User: An arginine sits on a helix of my target, a DUF559 domain-containing protein from Pseudomonadota, beside a hydrophobic patch. How does my nanobody meet this site?

Target sequence: MLWRSLRGAGLAGLKFRRQVPIGDYVVDFLCVEQMLVVELDGAPHDDPTRKQHDARRDAELHERGYRVLRFPNDLVIGGGDIVLERIRAAIGEK

Starting nanobody: EVQLVESGGGVVQPGGSLRLSCAASGFTVSNYIMSWVRQAPGKGPEWVSAISRIKGKGYYADSVKGRFTISRDNSKNTLYLQMNSLRPEDTALYYCAKDPGTYYHFWSGISSQGTLVTVSS

A model of the two together, with the target as the first chain:
Amino acid sequence: MLWRSLRGAGLAGLKFRRQVPIGDYVVDFLCVEQMLVVELDGAPHDDPTRKQHDARRDAELHERGYRVLRFPNDLVIGGGDIVLERIRAAIGEK
Amino acid sequence: EVQLVESGGGVVQPGGSLRLSCAASGFTVSNYIMSWVRQAPGKGPEWVSAISRIKGKGYYADSVKGRFTISRDNSKNTLYLQMNSLRPEDTALYYCAKDPGTYYHFWSGISSQGTLVTVSS
């Protein structure tokens, strides 16, 4: 589970919180220190209404100063290596 | 200049196999998270598989797990997708994607024309 990989500041000392309200939205994971939101997408098939809603949500989060990374749910069930690599890249670590 | 060129698509019967290739230029494949993405007619893009940068470990959508295998050949700078036990539901345009390193999906980077896979009897 992605939370197991994120809790306890296990990634480069970053602390994540789950299910955090920001404006009218509840984000899946938030690192306050980095203003970094991590979102899990639902089913792999997107419809036009969901894509439009996600774009509005991302734009509002961006206007509030947050960066948003999105991952498929199926990816995180099998392991978090890609999630951790992507988070490190987003915060400038290699 | 970053380029991705897909090949290996075609028409196969259900239960058949295909191997897709993605030749990359302008960057080194092993330095990035690489993905296969597909788009069926009338649908949005669907992430299929990804390979991690450091460990080179493959990850798969549930719909293809156990049937598809992602791999890379660093000497040819090429990404592969071995597709076995193909089903009509796998019919789609397949393309590879390079992680853009930005705020959106890691599979939403540079896209190309793709290669068409049609699974029908």

Advisor: That arginine, target R86, forms a salt bridge with binder D99. Binder F106 rests against it and against the patch, target F71, P72, L75 and I82. Numbering is sequential along each chain, with no antibody scheme. All structures and effects on binding here are computed judgments of a modelled interface, not measurements.

User: What does A50->L/Y59->L do in the first round?

Advisor: It is predicted to destabilize the complex. Binder Y59 originally lies across target L75, G78, G79, D81 and I82 and hydrogen-bonds to D81, while binder A50 only grazes I82. The variant cannot be placed reliably, so the cause is uncertain, though leucine lacks tyrosine's reach and hydroxyl.

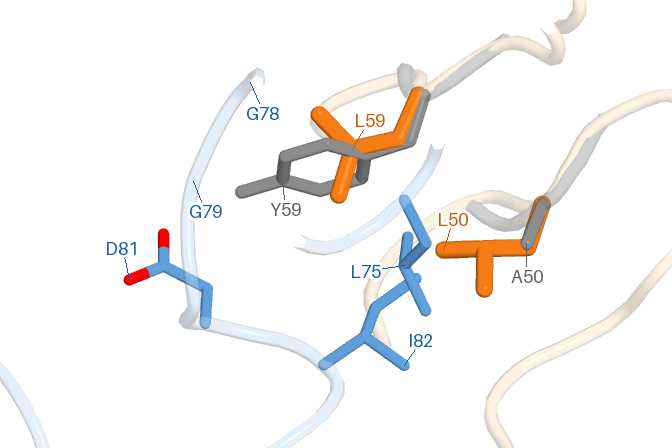
A50->L/Y59->L is laid onto the earlier pose near target L75, D81 and I82, with old side chains gray, new ones orange and target residues blue. The close-ups each come from a single predicted structure, whose polar contacts are dashed; the description keeps to bonds found in a majority of the models.

User: And Y59->L/G101->E?

Advisor: This ranks lower than the start. Binder G101 has little contact to lose, merely brushing target R86, and again no dependable pose emerges. Losing Y59 is the shared suspect, although neither round tests it alone.

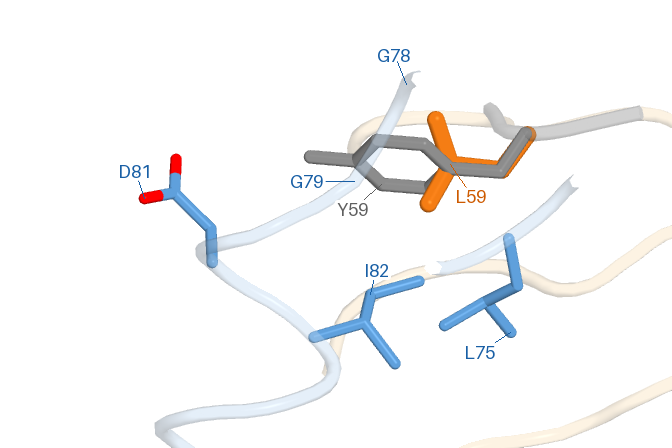
Y59->L is shown with target L75, G78, G79, D81 and I82.

User: What about G101->E/T102->V?

Advisor: Predicted affinity is about unchanged, so the start remains the current lead. Binder E101 gains a salt bridge to target R86 and touches L69 and F71, while position 102 trades its backbone hydrogen bond with target R86 for one with R70. The pose shifts and backbone bonds to target E85 disappear, perhaps cancelling the gains.

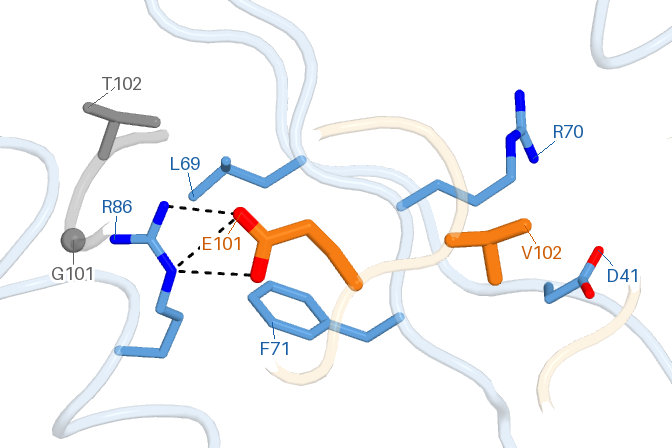
G101->E/T102->V appears with target L69, R70, F71 and R86, the old binder laid onto the new pose.

User: How does K55->W/F106->W fare?

Advisor: It is predicted to be tolerated, without a gain, and is not kept. Binder position 55 loses its salt bridge to target D81. W106 retains target F71 and P72 and hydrogen-bonds to D41, but leaves L75, I82 and R86. New contacts with target K51 may help compensate.

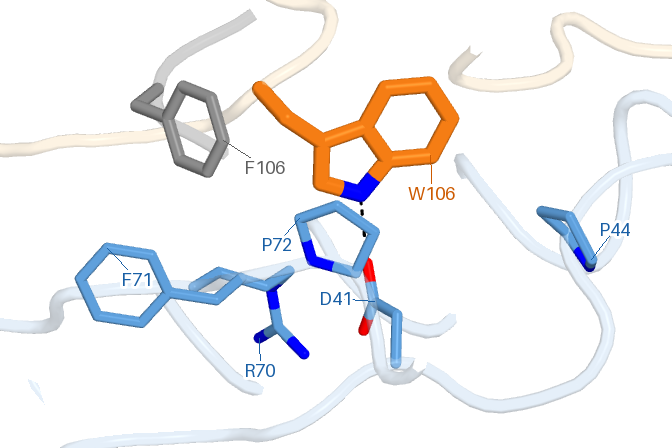
F106->W appears with target D41, F71 and P72, the old binder laid onto the new pose.

User: What happens with S52->Y/Y103->D?

Advisor: Predicted affinity falls. In the current lead, binder S52 touches target I82, and binder Y103 leans on target R67 while pairing backbones with L69. The variant has no trustworthy pose, so crowding at 52 and lost aromatic packing at 103 are only guesses.

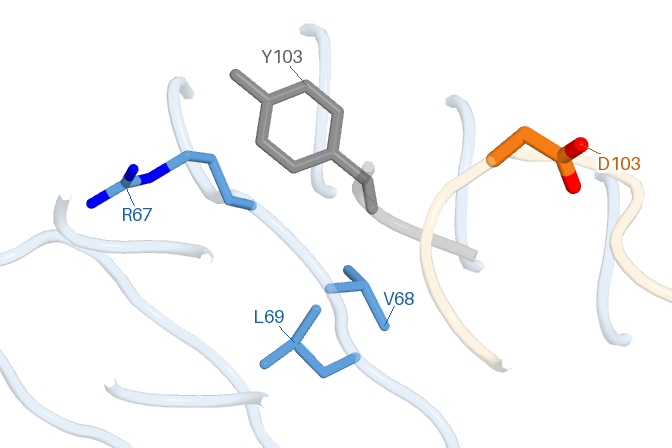
Y103->D is laid onto the earlier pose beside target R67, V68 and L69.

User: And R53->S/Y104->T?

Advisor: It ranks about level, and the start stays. Binder S53 keeps the backbone bond to target E85 and adds one through its hydroxyl. T104 gives up the tyrosine's backbone bond to target R86 and only skims the strand from V68 to R70. These changes may roughly balance.

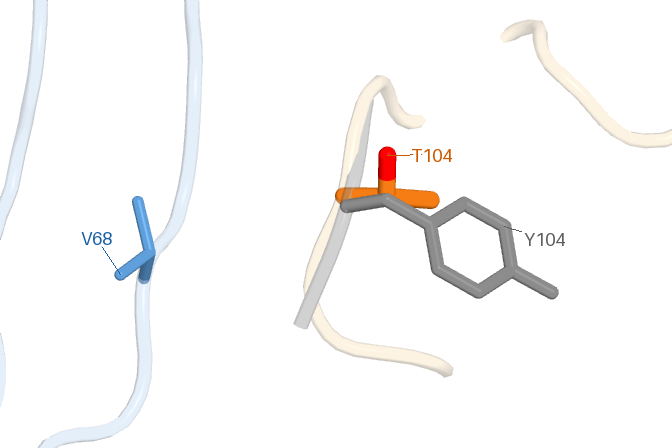
Y104->T is shown beside target V68.

User: What about Y104->T/H105->R?

Advisor: Predicted affinity rises, and this becomes the current lead. Binder T104 now settles against target V68 and R70, pairing backbones with R70; threonine's branched side chain generally suits such strand geometry. R105 replaces histidine's hydrogen bond to target D41 with salt bridges to target D41 and D54, despite the positive R70 nearby. Since the previous round also has T104 without a gain, the arginine probably matters, alone or in partnership.

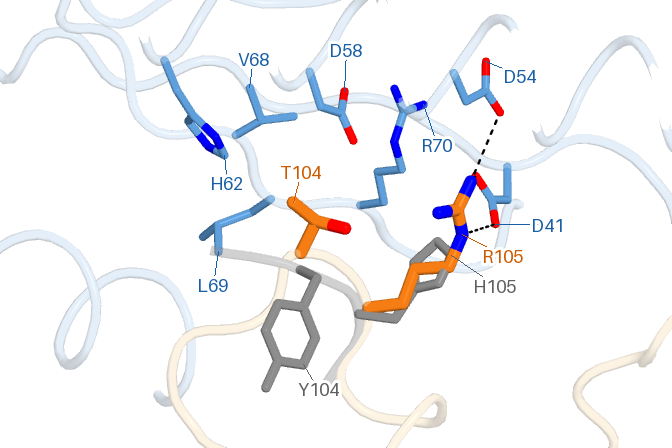
Y104->T/H105->R is shown with target D41, D54, V68 and R70.

User: From there, what does S52->G/R105->H do?

Advisor: It is predicted to be damaging. Histidine returns to a hydrogen bond with target D41 in place of the salt bridges. Glycine loses the bond binder S52 makes to target D81 in the current lead, and most of its contact with I82. Either loss could be responsible.

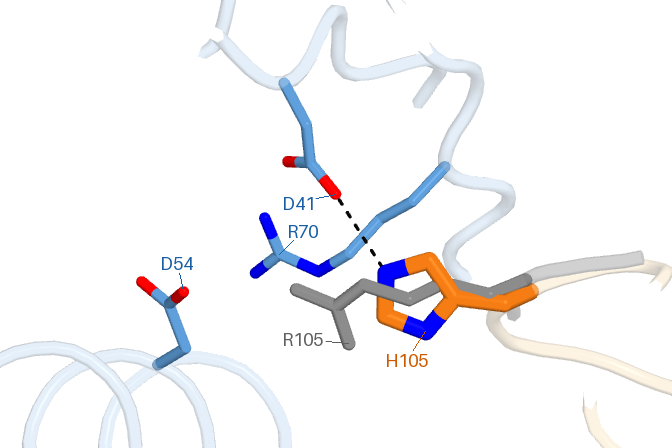
R105->H is shown with target D41, D54 and R70.

User: And T104->Y/W107->Y?

Advisor: The pair ranks lower. Binder Y104 loses the backbone pairing with target R70. W107 covers target D41, R70, F71 and P72, whereas the smaller tyrosine finds no lasting contact. Both swaps appear to loosen the loop's fit along the target's strands.

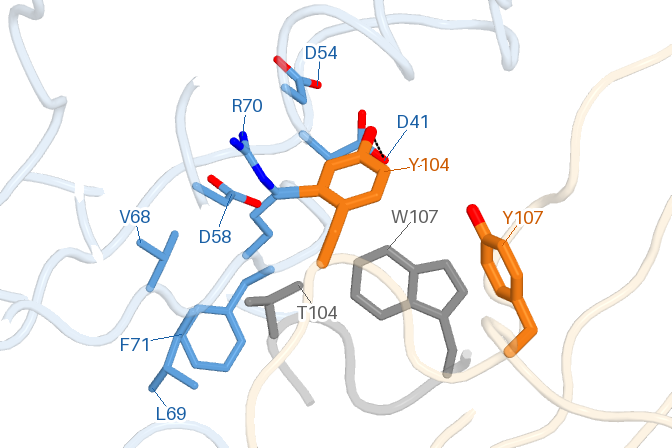
T104->Y/W107->Y is shown with target D41, V68, R70 and F71.

User: How about S52->D/K57->G?

Advisor: This is predicted to destabilize the complex. Binder D52 gives up serine's contacts with target D81 and I82 and puts a negative charge near E85, which loses its backbone bonds from binder R53 and I54. Repulsion from this acidic helix is plausible, since binder K57 has only a glancing contact with target D81 to lose.

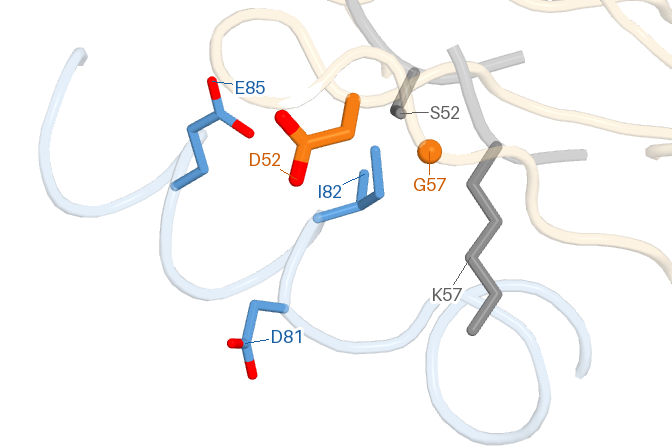
S52->D/K57->G is shown with target D81, I82 and E85.

User: What comes of P100->D/G101->P?

Advisor: It is predicted to stabilize the complex, and both swaps join the current lead. Previously these binder positions hardly reach the target. Now both make backbone hydrogen bonds to target R86, and P101 rests on target A89. Moving the rigid proline along may hold the backbone toward the arginine, outweighing some lost packing by binder W107.

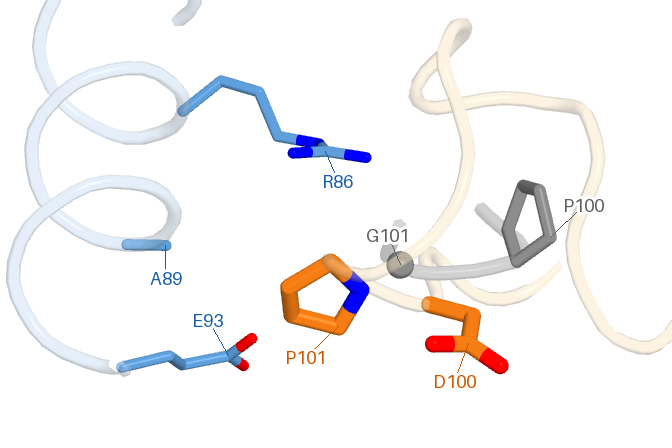
P100->D/G101->P is shown with target R86, A89 and E93.

User: And R53->N/W107->M?

Advisor: Predicted affinity falls sharply. Binder N53 preserves the backbone bond to target E85, but M107 loses tryptophan's contact with target P72. Binder W47 also leaves that proline, and binder I54 loses its bond to E85. A flexible methionine may be a poor substitute for a broad ring, though the swaps are not separated.

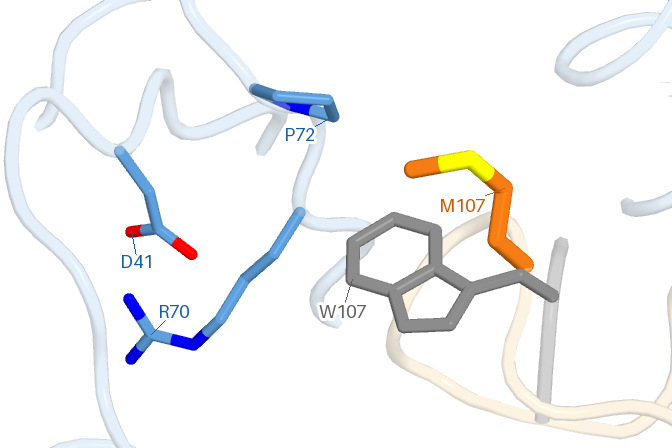
W107->M is shown with target D41, R70 and P72.

User: What does D99->S/R105->G do?

Advisor: It ranks far lower, with no reliable pose to inspect. The swaps remove the binder side chains that form salt bridges with target R86 and D41, suggesting that one or both of these pairings anchor the loop.

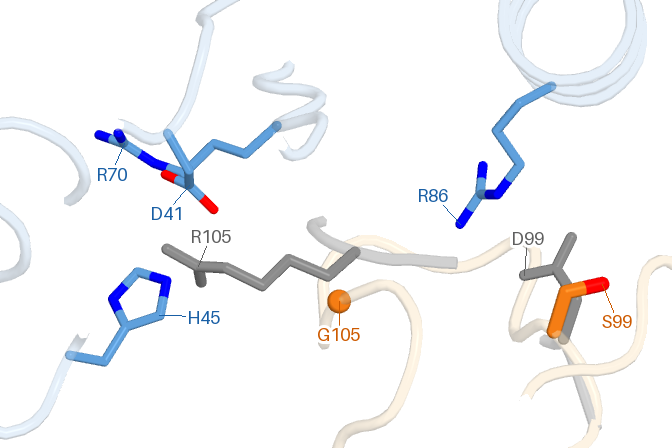
D99->S/R105->G is laid onto the earlier pose near target D41, R70 and R86.

User: How does R53->K/T104->W compare?

Advisor: It is predicted to be damaging. Binder K53 keeps the backbone bond to target E85 and adds packing there. W104 still pairs with target R70 and touches V68, but exchanges packing against L69 and R70 for D58. The bulky ring may fit the strand less closely than threonine.

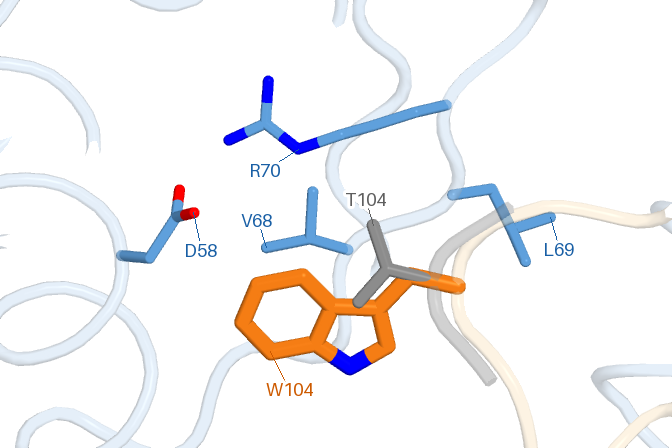
T104->W is shown with target D58, V68, L69 and R70.

User: And I33->V/T104->G?

Advisor: Predicted affinity drops. The shorter binder V33 keeps target I82 but no longer reaches R86. G104 retains the backbone pairing and adds a bond to target R86, yet has no side chain to cover V68, L69 and R70. Lost packing at either position could explain it.

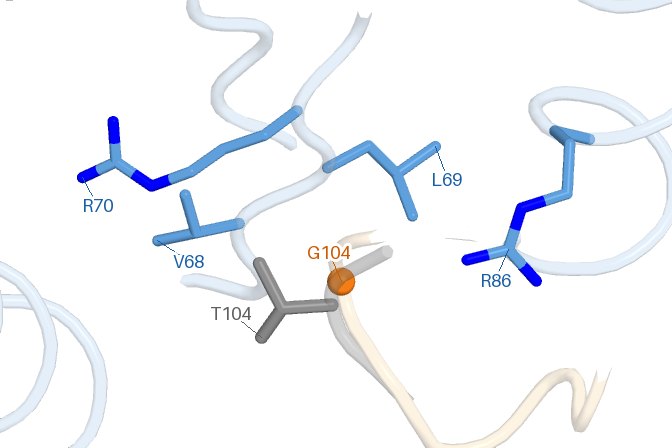
T104->G is shown with target V68, L69, R70 and R86.

User: What about R53->G/T102->G?

Advisor: This is predicted to be advantageous and becomes the current lead. Binder G53 keeps the backbone bond to target E85, and position 102 only brushes target R86 before and after. Elsewhere, small packing contacts come and go, so the contacts do not explain the gain. Glycine might let the loops bend more comfortably.

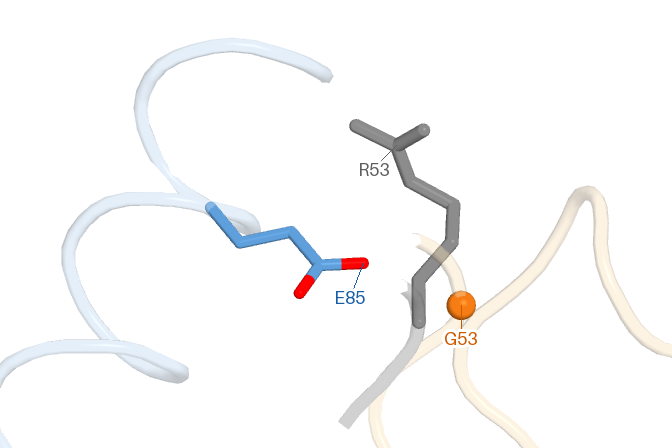
R53->G is shown beside target E85.

User: And T104->Y/R105->S?

Advisor: It is predicted to destabilize the complex severely. Binder Y104 keeps the backbone pairing and touches target V68, but loses threonine's hydrogen bond to the V68 backbone and its packing against L69 and R70. S105 loses the salt bridge to target D41. Both losses may contribute.

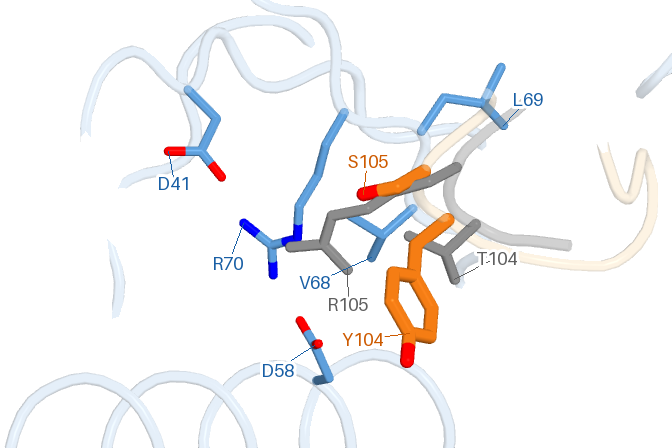
T104->Y/R105->S is shown with target D41, V68, L69 and R70.

User: Which design ranks highest overall?

Advisor: The one carrying R53->G/P100->D/G101->P/T102->G/Y104->T/H105->R. It ranks far higher than the start, and its interface is predicted with moderate confidence.

Final nanobody: EVQLVESGGGVVQPGGSLRLSCAASGFTVSNYIMSWVRQAPGKGPEWVSAISGIKGKGYYADSVKGRFTISRDNSKNTLYLQMNSLRPEDTALYYCAKDDPGYTRFWSGISSQGTLVTVSS

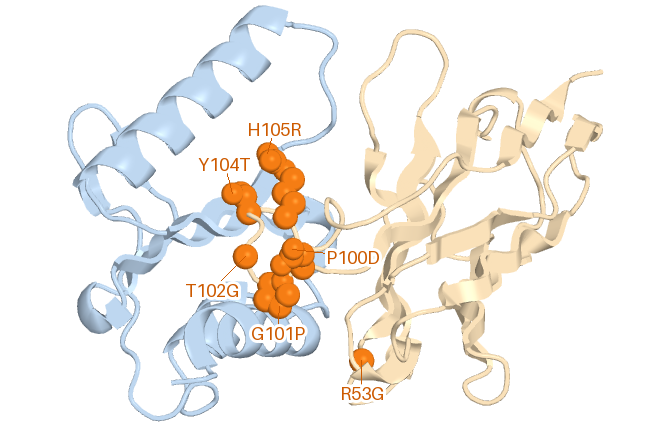
The whole final complex shows the target in pale blue and the binder in pale orange, with side chains that differ from the start as orange spheres.

User: What does this target want from a binder?

Advisor: The predictions favor a loop that complements the charges on both sides of the hydrophobic patch: an acid at binder 99 for target R86, and arginine at binder 105 for target D41. Between them, they favor D100 and P101 offering their backbone to target R86, and a compact threonine at 104 lying along target V68 to R70.

Aromatic binder residues W47, Y59, F106 and W107 cover the patch, with binder I33 against the helix. Small side chains suit binder 52, 53 and 102, with serine favored at 52 and glycine at the others.

Because every round pairs its swaps, advice on single positions is inference. Still, the predictions argue against an acid at binder 52, leucine at 59, large rings or glycine at 104, replacing W107 with something smaller, and giving up the salt bridges at 99 and 105.